# Reading mutations in a nanobody against a FinO-like protein

The target is a fertility inhibition FinO-like protein from Ancylothrix sp. D3o, and the sequence used here may represent one domain of it. The binder is a 119-residue nanobody, numbered sequentially along its chain rather than by an antibody scheme.

Target: MYYNQKIDSVQKQEQLCSQAVSIQSNLFGESMATAGKLELTIKINEFPDDVKTVENNWKQFEVDCDGKIITITVKPKVFKKLEDAQANYPMWVAAIAGKMGEATPNGFVLAEPAIQVFEKKPKEPKSASEAVATPN

Starting nanobody: QVQLQESGGGLVQAGGSLRLSCAASGSIIIFIELGWYRQAPGKLRELVAAIRGIRFTNYADSVKGRFTISRDNAKNTVYLQMNSLKAEDTAVYYCNAVRKRRGKDYQYWGQGTQVTVSS

Here is the predicted structure of the unmutated complex.
């Protein structure tokens, strides 16, 4: 199974947001936009980088979806699903569902985030790849 | 930037036991694999034991049944319990951790701890 983050729904969301902007640009004409519902699912297969603790002990992290930076803030119990997956499964995928929230310079906030984790078939431990750089 | 520091090495008689510890400066939950390697003088560094998750382990044939790798995520520490030690186990032991970031694997190494097994 191929573990990557797909943001096809983000690209679709951008198209729908452009339609909403077009409606606003036509303030002196008629609305051309059709009503729609926008729902998002982000898939990740690695533990989040740079997790921050914010107010009420919530956990905040960012996901790079093909160049769009999606900000996700969840309760500690919801974040624990990722922690448990990382501790217990050699391989896993998380589906992070939500709605388009507030825009940010490089993306948006995921509103109403919910996380579901799926275990994947384990791989035997082995030596790391030849890559030796420490990421910054 | 995570740093790894080994401890617990030393001189021990054949048949004896040692427990190596590897303390991480940050959370070890970010690592997809943790392990121990060793290097004797004039030899290549070789895998001794590795662990993915809490129970998916791999051991070099030469240490199976004698060595046990384990981890304590609360203490950010990886252990190698070494029993029934032999002269052939004499080496510098290195802690290793692998992090997957943006689809690529990155390795982190400790400075090593000397284990010397006398007959």
């Amino acid at each position: 199974m191929y573990y990557n983050q797909k943001i096809d729904s983000v690209q679709k969301q951008e198209q729908l947001c452009s339609q909403a902007v077009s409606i606003q640009s036509n303030l002196f004409g008629e609305s051309m936009a059709t009503a729609g519902k926008l729902e998002l699912t982000i898939k990740i297969n690695e533990f989040p980088d740079d997790v921050k603790t914010v107010e009420n002990n919530w956990k905040q992290f960012e996901v790079d979806c093909d160049g769009k930076i999606i900000t996700i803030t969840v309760k500690p119990k919801v974040f624990k699903k990722l922690e448990d997956a990382q501790a217990n499964y050699p391989m896993w995928v998380a589906a992070i569902a939500g709605k388009m929230g507030e825009a940010t310079p490089n993306g948006f906030v995921l509103a109403e985030p919910a996380i579901q984790v799926f275990e994947k078939k384990p791989k035997e431990p082995k030596s790391a790849s030849e890559a030796v750089a420490t990421p910054n | 930037q995570v740093q790894l520091q080994e401890s617990g090495g030393g001189l021990v008689q054949a048949g004896g036991s040692l427990r190596l510890s590897c303390a991480a400066s940050g959370s070890i939950i970010i690592f997809i694999e943790l392990g121990w390697y060793r290097q004797a003088p004039g030899k290549l560094r070789e895998l001794v034991a590795a662990i993915r998750g809490i129970r998916f382990t791999n051991y070099a044939d030469s240490v199976k049944g004698r060595f046990t790798i384990s981890r304590d995520n609360a203490k950010n520490t990886v252990y190698l319990q070494m029993n029934s030690l032999k002269a052939e186990d004499t080496a510098v032991y290195y802690c290793n951790a692998v992090r997957k970031r943006r689809g690529k694997d990155y390795q982190y190494w400790g400075q090593g701890t000397q284990v010397t097994v006398s007959s």

The site on the target combines an acidic loop (N45 to D50), the strand residue D64, a helical patch (E83, Q86, A87, N88) and loops bearing P90, P122 and P125. At the start, the nanobody's CDR1 lies against target F47 and the helix, CDR2 meets A87 and the prolines, and CDR3 pairs arginines with D49 and D64.

All structures here, and all gains, losses and ties, are computed estimates rather than measurements. Each variant is built from and compared with the template, the best design so far. Mutations always refer to the nanobody.

## 1. R102N

R102N, in CDR3, scores below the starting template. The arginine packs against target D64 and forms a salt bridge with it, while its backbone hydrogen-bonds to target E46. With asparagine, the complex can no longer be modelled with confidence. A short, neutral side chain probably lacks the reach and charge this acidic surface calls for.

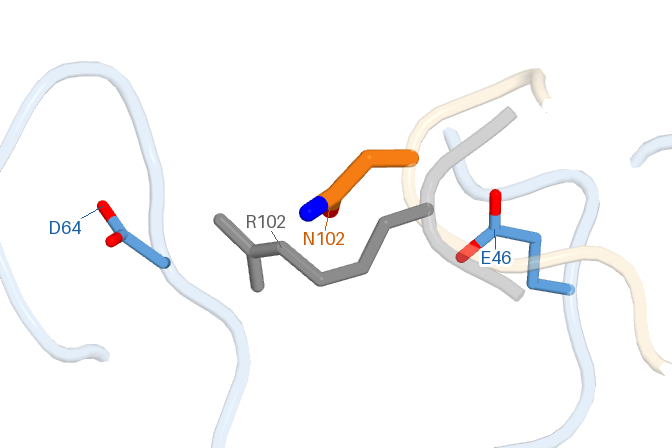
R102N near target E46 and D64, with the old side chain gray, the new one orange and target residues blue. Here and below, any dashes link polar atoms that lie close in one sampled model; the text goes by what most predictions agree on, which may be fewer bonds.

## 2. I54L/V98S

I54L/V98S is predicted to be tolerated, with no clear gain, so the template stays. In CDR2, leucine keeps the backbone hydrogen bond to target A87 and adds packing against it. CDR3 position 98 has no steady contact either way. Nanobody R102 leaves target D64 for a salt bridge with D49, hinting that one acidic partner can stand in for another.

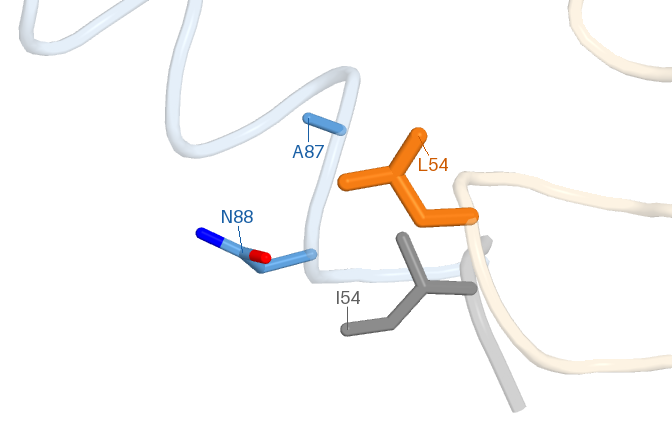
I54L beside target A87 and N88.

## 3. I29L

Computed binding is essentially level with I29L, which is not adopted. This CDR1 leucine preserves the packing on target F47, E83 and Q86 and the backbone hydrogen bond to Q86. It also reaches A87, but nanobody I30 loses its contact with F47. The two similar hydrophobic residues appear to trade one contact for another.

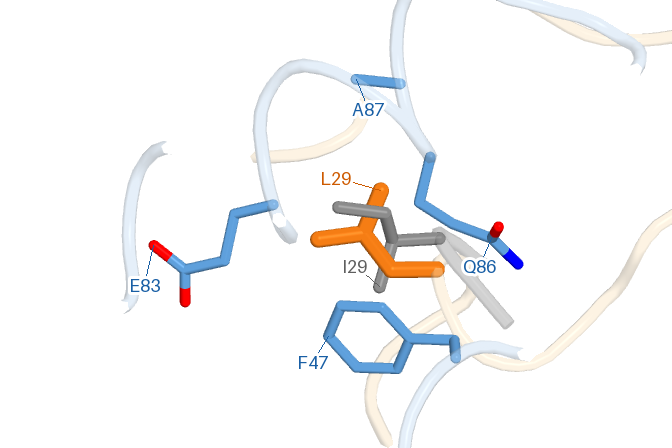
I29L among target F47, E83, Q86 and A87.

## 4. I32N/I54A/F56Y

The calculation favors I32N/I54A/F56Y, and it becomes the template. The nanobody shifts on the target. In CDR2, A54 now makes backbone hydrogen bonds with both target A87 and N88 and packs on N88, perhaps because a smaller side chain lets the backbones approach.

Y56 retains the packing on target P90 and P122 and adds a hydrogen bond to E119. In CDR1, N32 grazes target Q86, where isoleucine had no steady contact. Since the mutations arrive together, none can be credited alone.

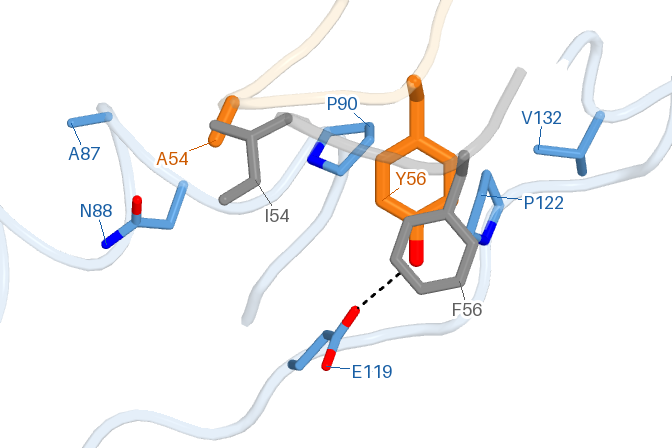
F56Y and I54A with target A87, N88, P90, E119 and P122.

## 5. G53L/Y56F/R101Y

G53L/Y56F/R101Y is predicted to be severely damaging and is discarded. No reliable binding arrangement emerges. In the template, CDR2 G53 skims target residues A87 to P90, where a leucine might not fit. Y56F removes the hydroxyl that bonds to target E119, and R101Y removes the CDR3 charge paired with target D49. This variant cannot separate those effects.

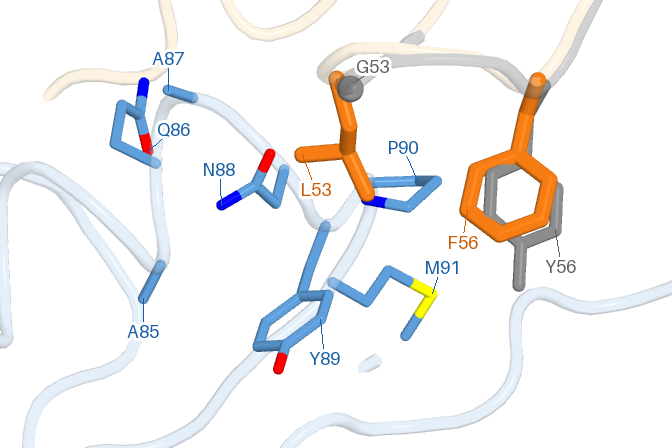
Y56F and G53L near target A85 to M91, with the variant laid onto the earlier design's pose.

## 6. N32I/A54P/D105S

Computed binding goes down sharply with N32I/A54P/D105S, so the template is unchanged. The complex has no trustworthy model. Nanobody N32 only brushes target Q86, and CDR3 D105 has no steady partner, but A54 bonds through its backbone to target A87 and N88. Proline lacks an amide hydrogen and restricts backbone shape, making it a plausible, though unproven, cause.

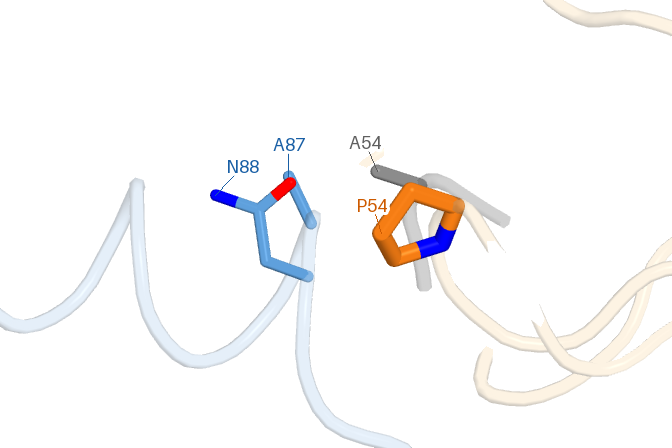
A54P next to target A87 and N88.

## 7. F31M/T57M

F31M/T57M scores far below the template and is dropped. Its position on the target is uncertain. CDR1 F31 makes only glancing contact with target Q86, and CDR2 T57 has no steady contact, so the interface does not explain the loss. These residues may help shape their own loops.

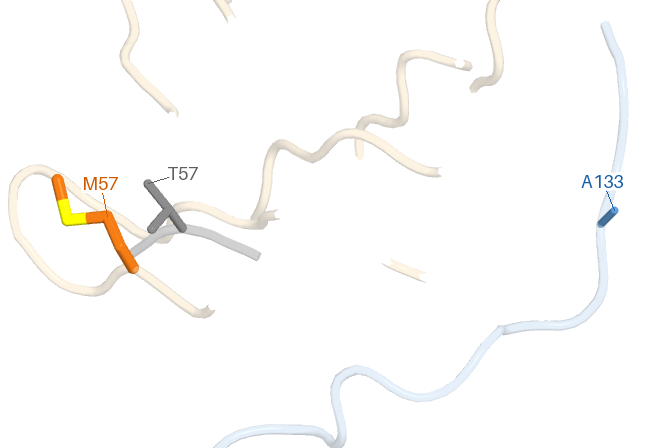
T57M shown with target A133.

## 8. I29N/N58L/R99Y

The predicted effect of I29N/N58L/R99Y is strongly negative, and nothing carries forward. The variant finds no dependable placement. I29N puts a polar group where isoleucine packs on target E83, Q86 and A87, while R99Y removes a CDR3 salt bridge to target D49. Either could be costly. CDR2 N58 has no steady contact in this template.

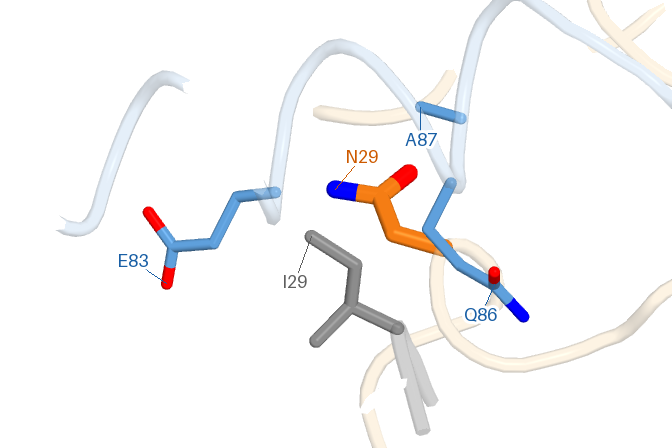
I29N against target E83, Q86 and A87.

## 9. D105L

D105L scores about the same as the template, which is retained. The aspartate has no steady target contact. Leucine, in a shifted complex, lightly brushes target A131, V132 and A133. Neither the lost charge nor these marginal hydrophobic contacts seems to matter much.

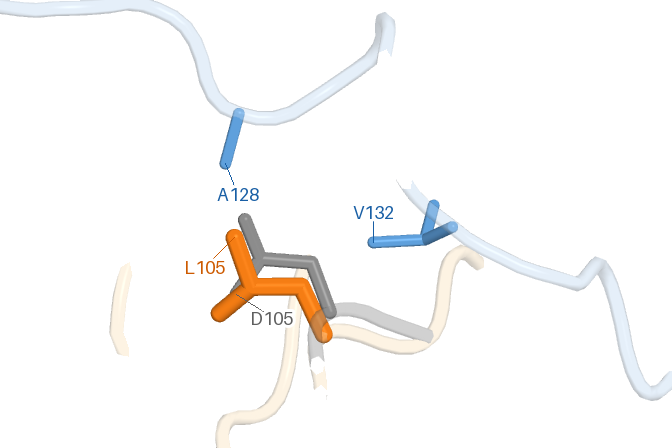
D105L near target A128 and V132, with the old binder laid onto the new pose.

## 10. R101Y

On its own, R101Y is heavily disfavored by the calculation and is rejected. The arginine packs on target D49 and forms a salt bridge with it, whereas the tyrosine variant yields no convincing complex. An uncharged ring apparently cannot replace that pairing. This mutation could by itself account for the result of variant 5.

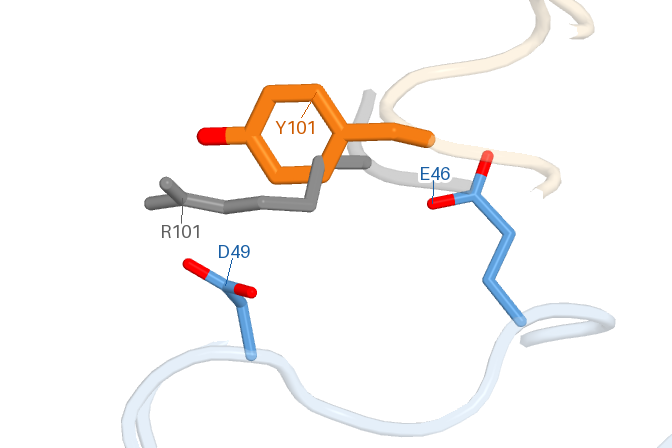
R101Y beside target E46 and D49.

## 11. Y56T/R101K

Y56T/R101K scores below the template and is set aside. Threonine still packs on target P90 but loses P122 and the hydrogen bond to E119. K101 keeps both the packing and the salt bridge at target D49. However, the nanobody shifts, and its K100 and G103 lose their contacts with target E46. The smaller side chain at 56, an altered CDR3, or both may be responsible.

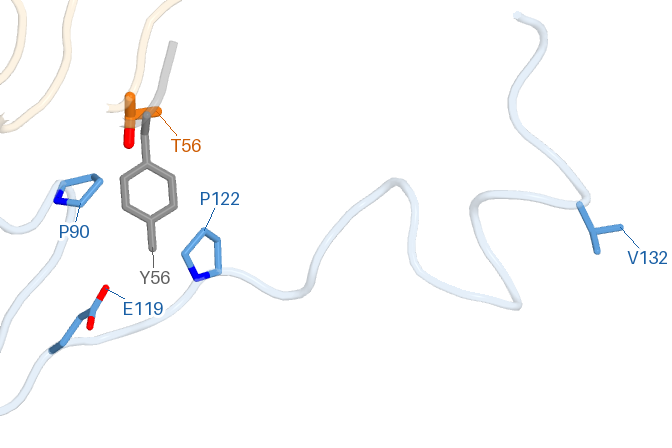
Y56T with target P90, E119, P122 and V132.

## 12. N32V/R101K

With N32V/R101K, computed binding goes down, and the template stands. V32 grazes target Q86 just as asparagine does. K101 keeps the salt bridge to target D49 but no longer packs against it, and nanobody R52 and N58 gain packing on target P125. Both lysine variants fall behind, suggesting that arginine's broad guanidinium group offers more than charge, although R101K is never tested alone.

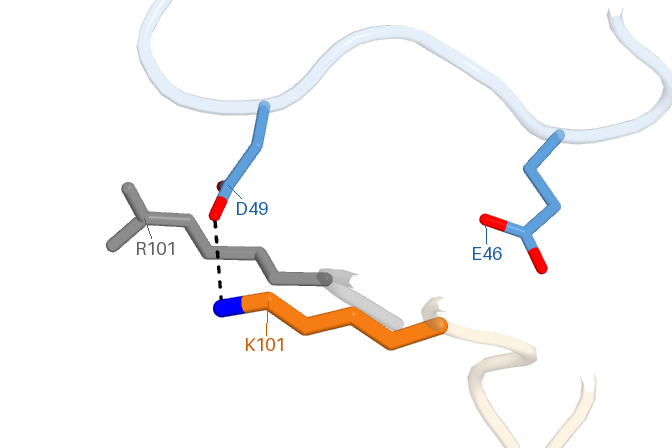
R101K near target E46 and D49.

## 13. Y59W/R99L/K100Y

The calculation strongly disfavors Y59W/R99L/K100Y, which goes no further. How it would sit on the target is unresolved. Nanobody R99 forms a salt bridge with target D49 in the template, and K100 packs on target E46, so removing both charges probably spoils the match to the acidic loop. Y59 has no steady contact, and its share is unknown.

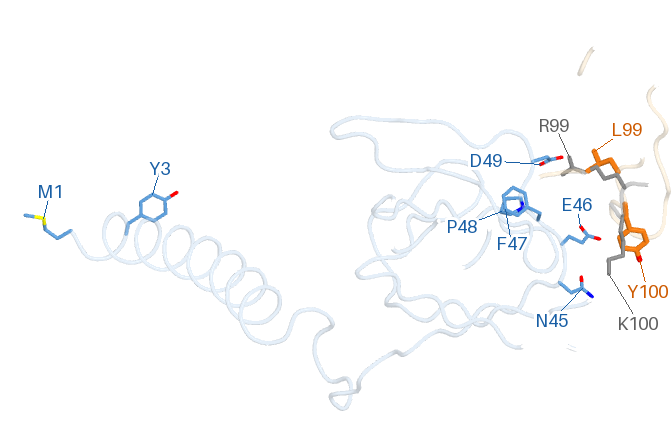
K100Y and R99L along target N45 to D49.

## 14. Y56F/D105N

Y56F/D105N is predicted to be advantageous and becomes the template. The nanobody shifts, and F56 packs on target P90 and P122 without the hydrogen bond to E119. That bond is evidently dispensable, and the ring may be what counts, since aromatic faces stack well on proline.

Position 105 still has no steady contact. Removing a negative charge near an acidic site could help, but D105L did so without benefit, so the contacts leave the gain unexplained.

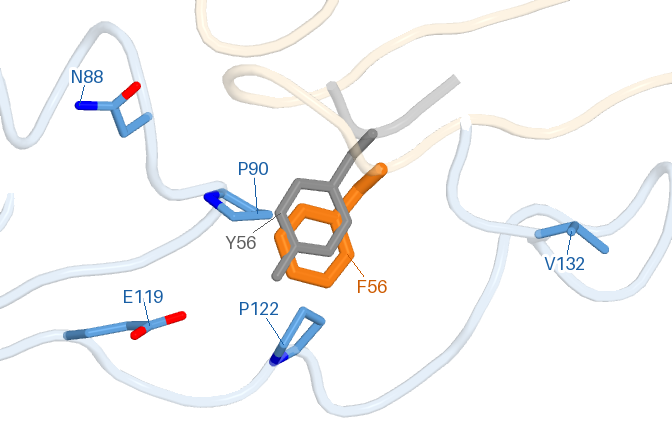
Y56F with target N88, P90, E119 and P122.

## 15. Q107H

Q107H scores above the template and replaces it. Neither glutamine nor histidine at this CDR3 position makes a steady target contact, though the nanobody shifts again. The benefit belongs to this single mutation, but no direct contact explains it. An effect on loop shape is one possibility.

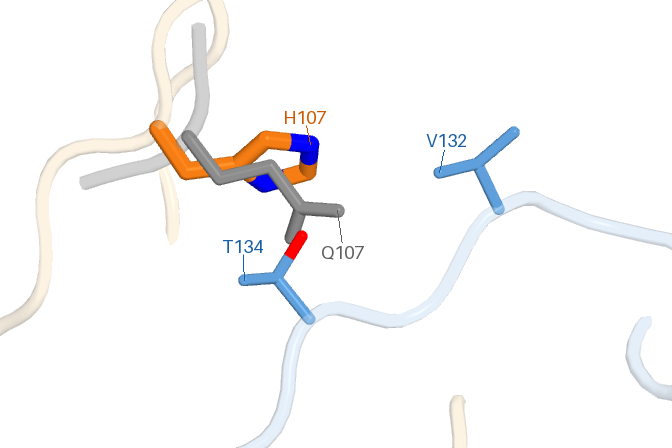
Q107H shown with target V132 and T134.

## 16. I30S/N58R/R102K

For I30S/N58R/R102K the predicted effect is sharply negative, and the template is kept. No arrangement of the complex is reliable. I30S removes the hydrophobic side chain packed on target F47, and R102K shortens the one paired with target D64. N58R adds bulk and charge at a position without a steady contact. Any of them could contribute.

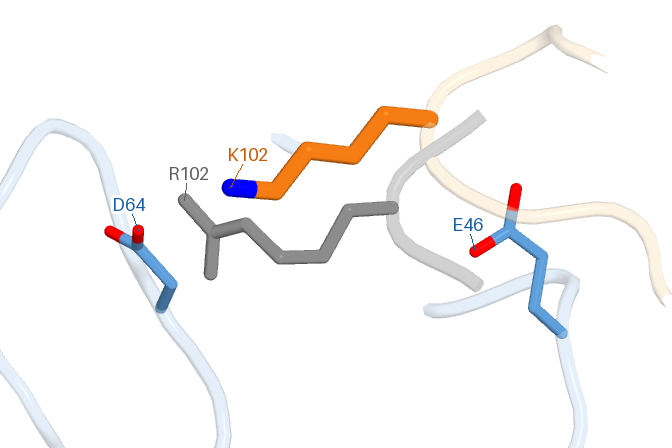
R102K beside target E46 and D64.

## The resulting design

The best design is variant 15, which carries I32N/I54A/D105N/Q107H, with position 56 back at phenylalanine. It scores far above the starting nanobody, and its predicted interface is moderately confident.

Final nanobody: QVQLQESGGGLVQAGGSLRLSCAASGSIIIFNELGWYRQAPGKLRELVAAIRGARFTNYADSVKGRFTISRDNAKNTVYLQMNSLKAEDTAVYYCNAVRKRRGKNYHYWGQGTQVTVSS

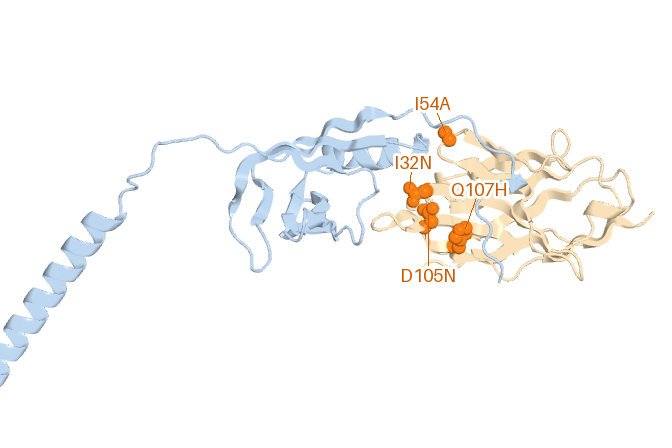
The whole final complex, with the target pale blue, the nanobody pale orange and side chains that differ from the start as orange spheres.

## What this target asks of a binder

The predictions favor a positively charged CDR3 facing the acidic surface. Nanobody R99 and R101 pair with target D49, R102 pairs with D64, and K100 and the backbones of R102 and G103 engage E46. Single mutations support arginine at 101 and 102, while the evidence for 99 and 100 comes from combinations.

In CDR1, the calculations favor aliphatic side chains at 29 and 30, against target E83 and F47, with backbone bonds to Q86. In CDR2, the preferred designs have alanine at 54, its backbone bonded to target A87 and N88, and an aromatic ring at 56. In the final model, that ring packs on target P90 and P125, and nanobody R52 also rests on P90.

The changes to avoid, by these predictions, are chiefly those that neutralize the CDR3 arginines. Lysine at 101 or 102, polar residues at 29 or 30, leucine at 53, proline at 54 and threonine at 56 are also suspect, though each appears only alongside other mutations. Positions with little target contact still deserve care, as both Q107H and F31M/T57M change the computed result.